Single mutations in a minibinder designed against mevalonate kinase

The target was mevalonate kinase from Lactobacillus crispatus, with the sequence: MKSSYLAHGKVIIIGEHSVVYGYDALAMPIKALHIKTTVESASQMWMDTARYHGPLFEAPAEYDGLKYVVKHMQKKAGNNHPLKITYTGEIPMERGFGSSATVALGTTKAMNQFFQLNMTEKEIMTVTNHAEMINHGKASGLDAATVNSDYLSFFNKKMGPKILQTKLGATLLIMDTGQLGNTKEAFF

The starting design was a 68-residue minibinder: DKEVEEKITLISFKNGVLRFLVEDDPDVSEEKIISVGRKMAKAFLKRMGLADYKIQRTLYVTDDNYSQ

Modelled complex:
Amino acid sequence: MKSSYLAHGKVIIIGEHSVVYGYDALAMPIKALHIKTTVESASQMWMDTARYHGPLFEAPAEYDGLKYVVKHMQKKAGNNHPLKITYTGEIPMERGFGSSATVALGTTKAMNQFFQLNMTEKEIMTVTNHAEMINHGKASGLDAATVNSDYLSFFNKKMGPKILQTKLGATLLIMDTGQLGNTKEAFF
Amino acid sequence: DKEVEEKITLISFKNGVLRFLVEDDPDVSEEKIISVGRKMAKAFLKRMGLADYKIQRTLYVTDDNYSQ
Repeated sequence: MKSSYLAHGKVIIIGEHSVVYGYDALAMPIKALHIKTTVESASQMWMDTARYHGPLFEAPAEYDGLKYVVKHMQKKAGNNHPLKITYTGEIPMERGFGSSATVALGTTKAMNQFFQLNMTEKEIMTVTNHAEMINHGKASGLDAATVNSDYLSFFNKKMGPKILQTKLGATLLIMDTGQLGNTKEAFF
Repeated sequence: DKEVEEKITLISFKNGVLRFLVEDDPDVSEEKIISVGRKMAKAFLKRMGLADYKIQRTLYVTDDNYSQ
């Protein structure tokens, strides 16, 4: 028995540097960037990603949000039978494309299907956002809302994220240099 | 290609990623937009003192689908 979920990434269009200061932001889903999460029964708790292949709960700290999701979902199901969780696909990390939110959502959704828990969208987002809190120390909810949407997401610090029932109406061209860290920045 | 450049607007550069908004024009192909956009990106990187940076991945994203 296998269950899987294909989750996509996102990009912030307006307010990328402003969310930290509580100003408004607008984010767009990017379906061209996606990760498939697959959950299946196994003989031991196991995780396969691009960078880690091994026992799930021994994975490096960067996976602590996913460890939380797995424990939470097993507890909710009342079922601790070992699982193998496999992540396939690519979202470049640390570029604002929402890779952590995408895998957190995908794990929650795939395990919800696997255990047939019939969780509401609100319950799924609560779990996803908690995983993001673990990963980042705080979570606006913008990334999680956007990766779970076919529509633009608006963020306001007071109101939190809100899905707009509209699309951008334009094309986005994204060019990744692969250079991170002390890279110069510009916002127009 | 000057006419095509006018349809492409750089909106940010952060974490090594350039983001452009593109005005839709059915007479201009995706390939042409990407080609011109790469030239604009390289020119921008040069002006920033980052001429040695290379574009490793390009995404062309519409509202309705993923583009190659």

All structures and outcomes described here were computed rather than measured.

The Ile33→Val substitution, in the binder's second helix, was predicted to be neutral with respect to affinity for the target. Isoleucine only grazed target Leu173, and valine did the same with one carbon fewer. The extra carbon apparently added little at so marginal a contact, and the starting design remained the running best.

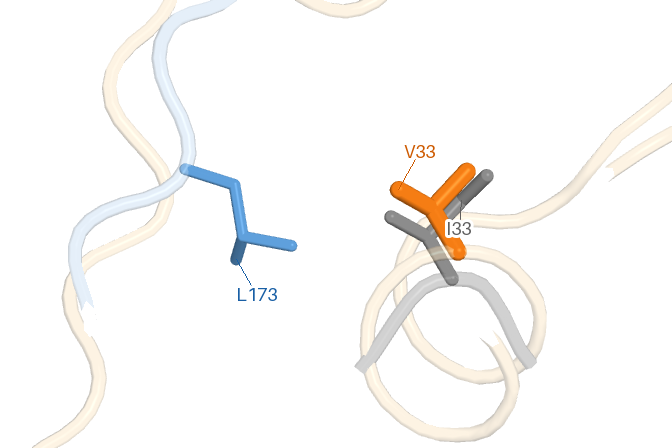
Ile33→Val beside target Leu173, with the old side chain in gray, the new one in orange and target residues in blue. Each close-up shows one of several predicted models, with close polar atoms joined by dashes; only those that persist from model to model count as bonds in the text.

In the computational screen, Ala41→Ile was predicted to weaken binding greatly. Ala41, also in the second helix, made only faint contact with target Met175, and the variant could not be placed on the target with confidence. A larger, branched side chain may not have fitted there, although no reliable structure was available to confirm this. Alanine was retained.

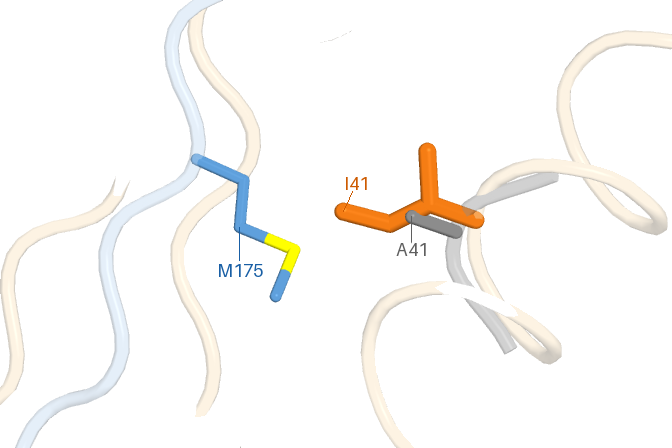
Ala41→Ile, shown with target Met175.

With Asp64→Glu, the predicted interface was worse than that of the running best, and the mutation was dropped. Neither acid held a steady target contact from this loop position. Elsewhere, binder Arg57 gained salt bridges to target Asp176 and Glu185, while binder residues 10 to 12 lost their contacts with Phe187 and Phe188 at the target's C-terminus. These distant shifts did not clearly explain the decline.

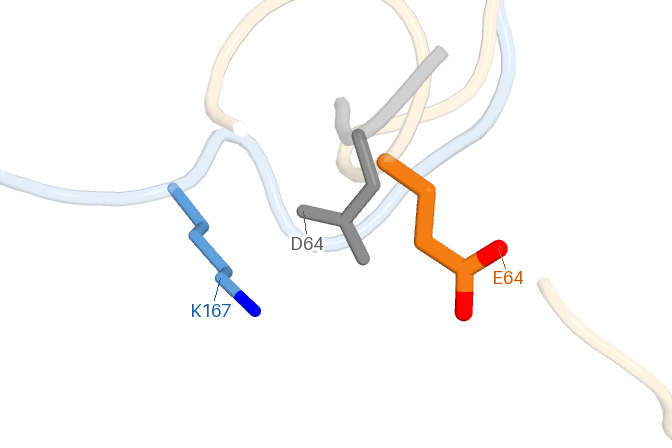
Asp64→Glu, shown with target Lys167.

The Asp63→Glu variant was expected to bind less strongly. From the loop after the binder's third strand, Asp63 lay against target Lys167 and hydrogen-bonded to the backbone of Leu168 and Gly169. Glutamate merely rested against Leu168, and several contacts of the binder's first strand also disappeared. Because the charge was unchanged, the additional methylene probably carried the carboxylate out of position for those hydrogen bonds. Aspartate was kept.

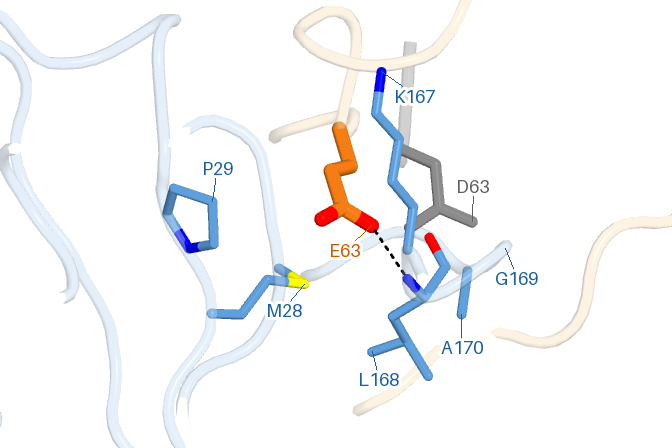
Asp63→Glu among target Met28, Pro29 and Lys167 to Ala170.

The Lys14→Ile substitution was predicted to reduce affinity sharply. In the binder's first strand, Lys14 lay against target Glu16, Glu185 and Phe187, whereas the variant yielded no trustworthy bound arrangement. A long, flexible, positively charged side chain plausibly suited the two acidic neighbours better than a short hydrophobic one. The mutation was not carried forward.

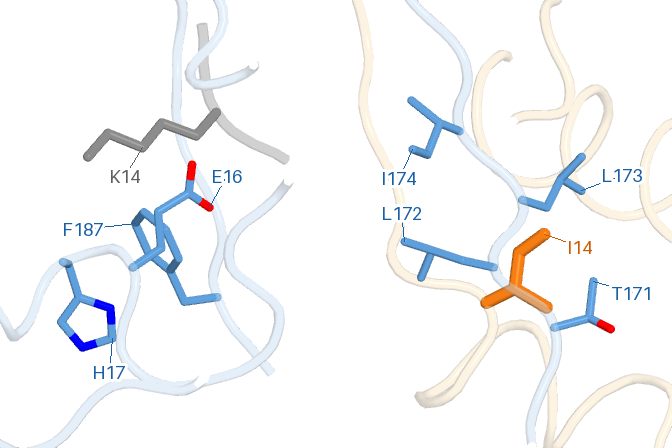
Lys14→Ile laid onto the earlier design's pose, with target residues including Glu16, His17 and Phe187.

In the screen, Tyr66→Gln was predicted to strengthen binding. The tyrosine, in the binder's C-terminal loop, only brushed target Ile30 and Lys31. Glutamine settled against both, hydrogen-bonded to the backbone of Pro29 and Lys31, and formed a further bond to Lys31 through its own main chain. Binder Thr62 also came into contact with target Thr171. A flexible amide, able to donate and accept hydrogen bonds, appeared to match this stretch of target backbone better than an aromatic ring. This design became the running best.

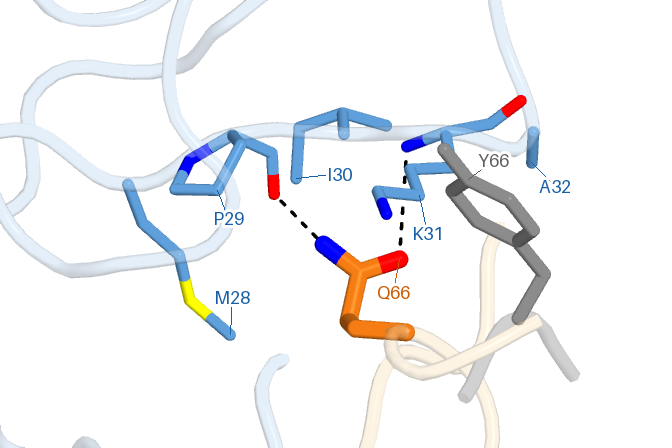
Tyr66→Gln beside target Met28 to Ala32, with the old binder laid onto the new pose.

For Tyr60→Pro, the modelled interface was far worse than that of the running best. Tyr60, in the third strand, rested on target Thr171, while proline scarcely reached Leu172 and Leu173. Proline also lacks a backbone NH and restricts the main chain, so it may have distorted a strand whose flanking residues, Leu59 and Val61, paired with the target backbone. New contacts between binder Lys14 and target His17 did not compensate, and tyrosine stayed.

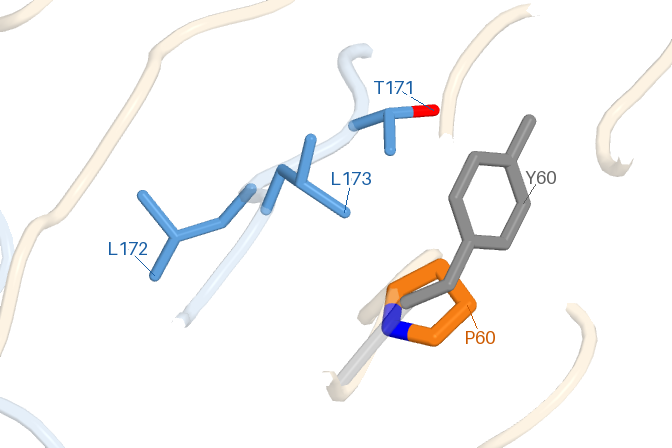
Tyr60→Pro, shown with target Thr171, Leu172 and Leu173.

The Met48→Phe variant was predicted to bind less strongly and was set aside. Met48, in the second helix, lay against target Lys184 and hydrogen-bonded to it through its own backbone. Phenylalanine kept no steady target contact, and binder residues 10 to 12 again parted from the target's C-terminus. The rigid ring may have fitted less easily than the flexible methionine, though the contacts did not establish the cause.

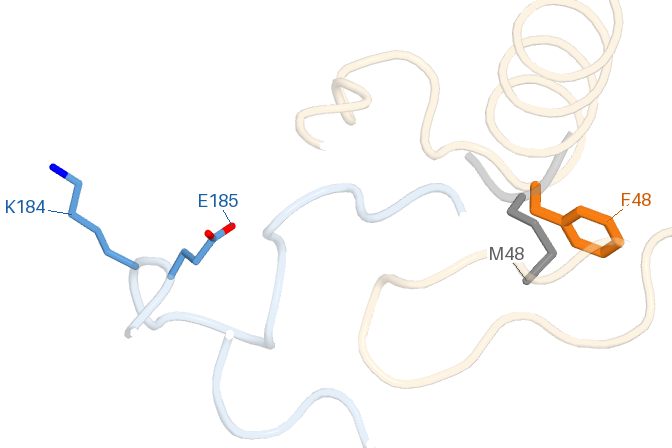
Met48→Phe, shown with target Lys184 and Glu185.

The Phe13→His substitution was computed to have little effect on affinity. Phe13, in the first strand, touched target Lys184 and shared a backbone hydrogen bond with Ala186. Histidine held neither contact, and residues 10 to 12 also let go, while binder Asn15, Arg19 and Tyr53 gained contacts with target Arg95, Ile12 and Gly178, respectively. Either these gains offset the losses or the target's C-terminal segment contributed little. The running best was unchanged.

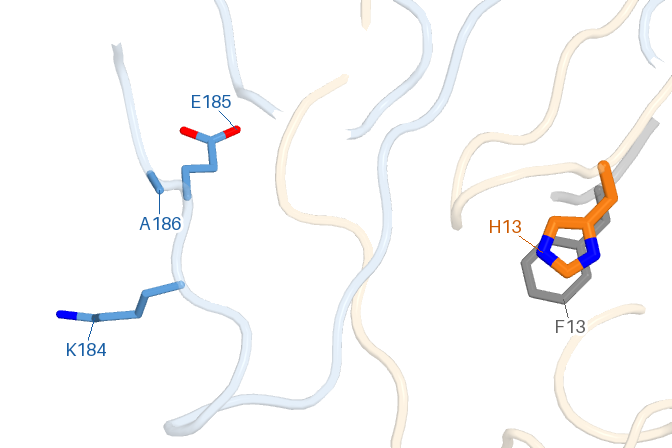
Phe13→His, shown with target Lys184, Glu185 and Ala186.

In the screen, Arg19→Leu was predicted to strengthen binding greatly. Arg19, in the binder's second strand, touched target Val11, formed a salt bridge with Glu16 and hydrogen-bonded to the backbone of Arg95. Leucine gave up these interactions and nestled against target Leu172 and Ile174. The likely explanation was that this largely hydrophobic site suited a compact aliphatic side chain better than a charged group, which is costly to withdraw from water.

Binder Lys14 and Asn15 also gained contacts with target His17 and Arg95, respectively. Residues 10 to 12 lost theirs with the target's C-terminus, which suggested that this loss alone had not caused the earlier declines. The design, carrying Tyr66→Gln + Arg19→Leu, became the running best.

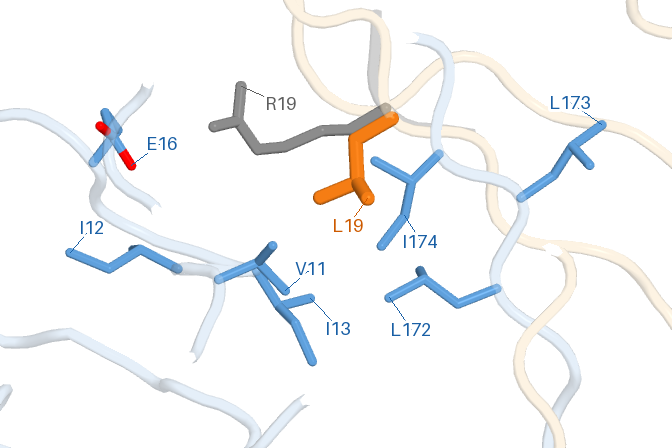
Arg19→Leu with target residues including Val11, Glu16, Leu172 and Ile174.

With Val61→Ala, the predicted interface was far worse than that of the running best. In the third strand, both residues touched target Ile30 and shared a backbone hydrogen bond with Leu172, so the contacts alone did not account for the drop. Alanine buries less hydrophobic surface and favors strand geometry less than valine, and either difference could have mattered. Valine was retained.

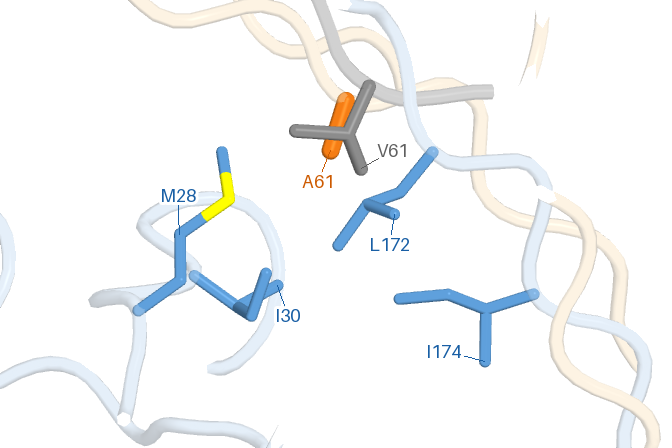
Val61→Ala among target Met28, Ile30, Leu172 and Ile174.

The Leu18→Phe variant was expected to bind about as strongly as the running best. Leu18, in the second strand, rested against target Met175 and paired with its backbone. Phenylalanine preserved both interactions and also reached Thr177. The site seemed to have room for a larger hydrophobic group without rewarding it, and leucine was kept.

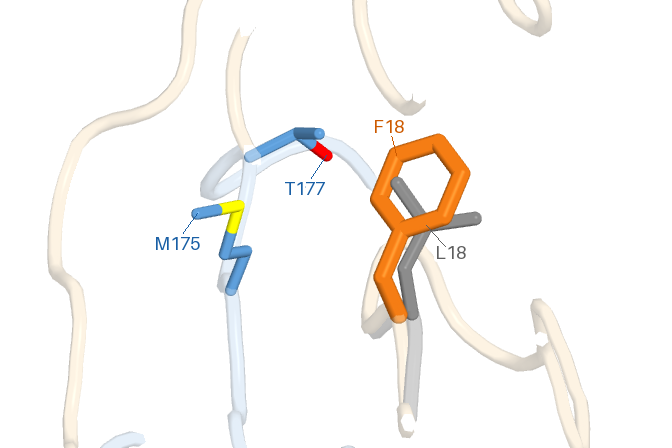
Leu18→Phe, shown with target Met175 and Thr177.

The Tyr53→Leu substitution was predicted to be neutral with respect to affinity. From a binder loop, each side chain lay against target Thr177 and Gln179. Neither the aromatic ring nor the hydroxyl therefore appeared essential to this contact. The running best stayed as it was.

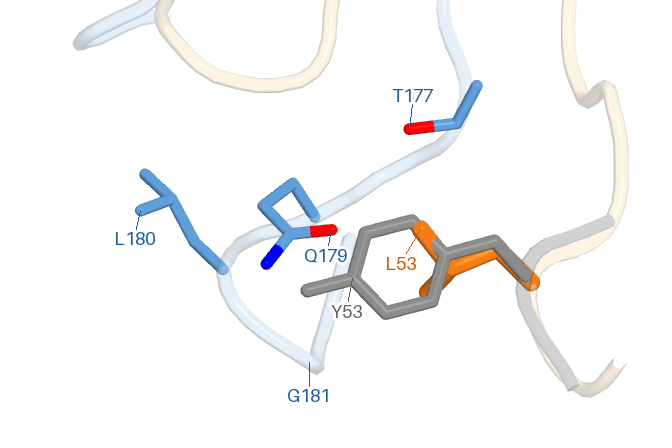
Tyr53→Leu beside target Thr177 and Gln179 to Gly181.

In the screen, Glu6→Arg was predicted to leave binding essentially unchanged. This position in the binder's first helix had no steady target contact with either residue, which probably explained why even a charge reversal was tolerated. The mutation was not adopted.

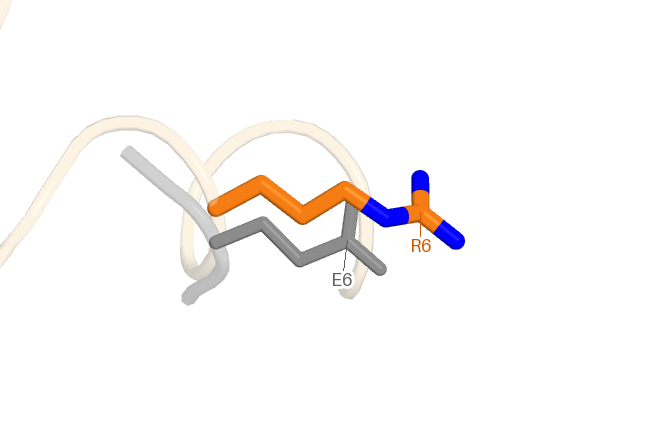
Glu6→Arg, with no target residue close enough to be drawn.

For Gln66→Ser, the modelled interface was worse than that of the running best. Glutamine lay against target Ile30 and Lys31 and bonded to the backbone of Pro29 and Lys31, whereas serine made no lasting contact. Serine is also polar but was presumably too short to span the gap. Together with the earlier tyrosine, this suggested that the position needed both reach and a well-placed hydrogen-bonding group. Glutamine was retained.

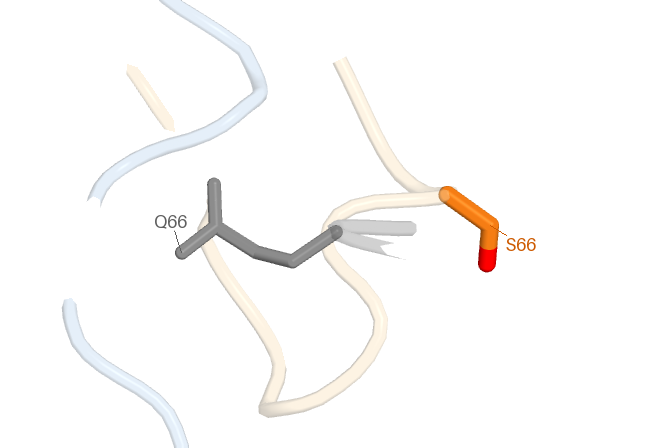
Gln66→Ser, with the old binder laid onto the new pose and no target residue close enough to be drawn.

The Leu18→Gln variant was predicted to bind far less strongly and was discarded. The backbone hydrogen bond to target Met175 survived, but the side-chain contact with it did not. Binder Leu19 also lost target Leu172, and binder Lys14 no longer rested on target His17. Since phenylalanine had been tolerated here, the likely problem was a polar amide in a place that needed a hydrophobic group.

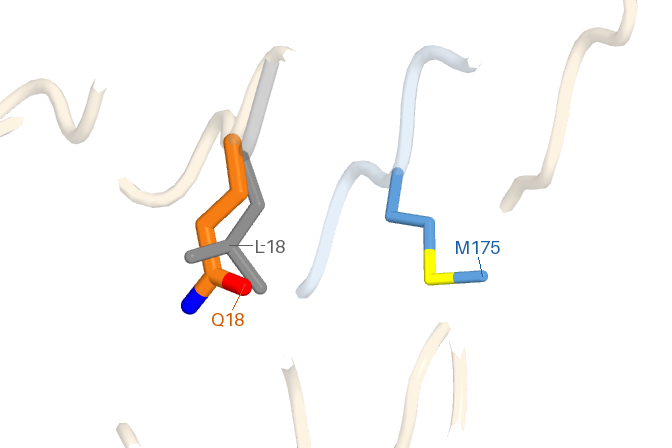
Leu18→Gln, shown with target Met175.

The Leu45→Phe substitution was computed to leave affinity about the same. Leu45, in the second helix, only skimmed target Thr177, and the larger ring made fuller contact with it. Binder Phe20 and Leu59 also picked up target Met175 and Ala32, respectively. As with phenylalanine at position 18, added contact with Thr177 brought no evident benefit, and the running best stood.

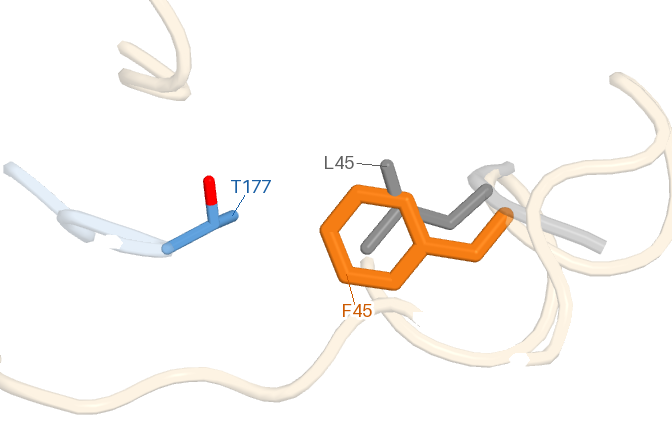
Leu45→Phe, shown with target Thr177.

In the screen, Gly37→Ala was predicted to leave binding roughly unchanged. Both residues, in the second helix, made only glancing contact with target Leu173 and Met175. Among a few shifts elsewhere, binder Leu19 exchanged target Leu172 for Val11. There was apparently space for a methyl group but no clear gain from it, so glycine stayed.

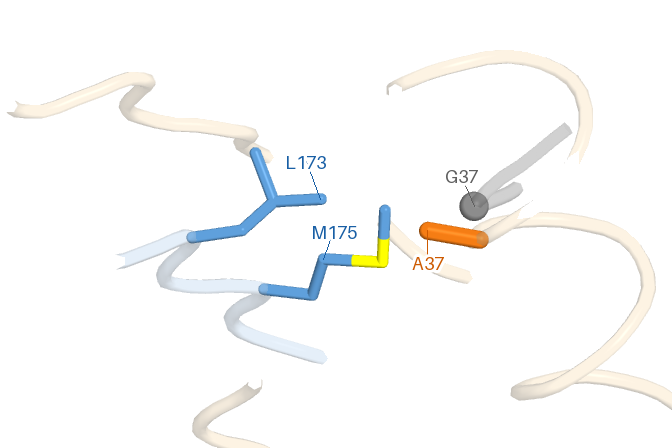
Gly37→Ala, shown with target Leu173 and Met175.

The best design overall carried Tyr66→Gln + Arg19→Leu. It had a confidently modelled interface and was predicted to bind far better than the starting design. Its sequence was: DKEVEEKITLISFKNGVLLFLVEDDPDVSEEKIISVGRKMAKAFLKRMGLADYKIQRTLYVTDDNQSQ

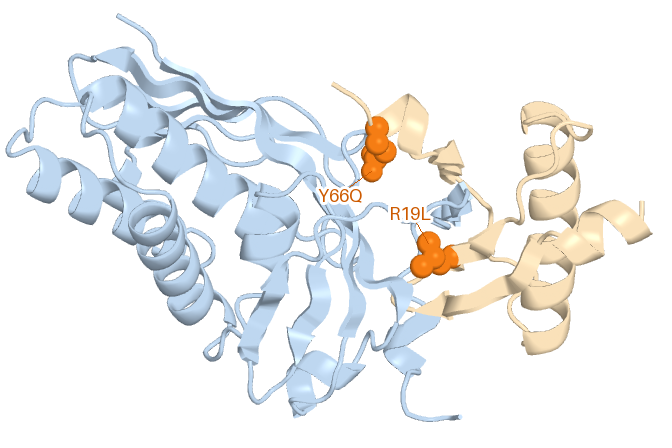
The whole final complex, with the target in pale blue, the binder in pale orange and the side chains that differ from the start as orange spheres.

Overall, the predictions favored a binder that paired with both sides of the target segment from Thr171 to Thr177. Binder Gly16, Leu18, Phe20 and Val22 made backbone hydrogen bonds along one side, and Gln56, Arg57, Leu59 and Val61 along the other. Around this pairing, hydrophobic side chains were preferred: leucine at binder position 19 against target Leu172 and Ile174, leucine or phenylalanine at 18 against Met175, and valine rather than alanine at 61 against Ile30.

At the margins, the predictions favored polar side chains of suitable length: glutamine at binder position 66 for the backbone of target Pro29 and Lys31, aspartate at 63 for the backbone around Gly169, and lysine at 14 beside Glu16 and His17. Binder positions 6, 13, 33, 37, 45 and 53 tolerated the mutations tried, and contact with the target's C-terminus appeared dispensable. The predictions argued against arginine at 19 or glutamine at 18 in the hydrophobic centre, proline within the paired third strand, and a bulky replacement for Ala41. They also disfavored phenylalanine at 48 and glutamate at 64, for reasons that remained unclear.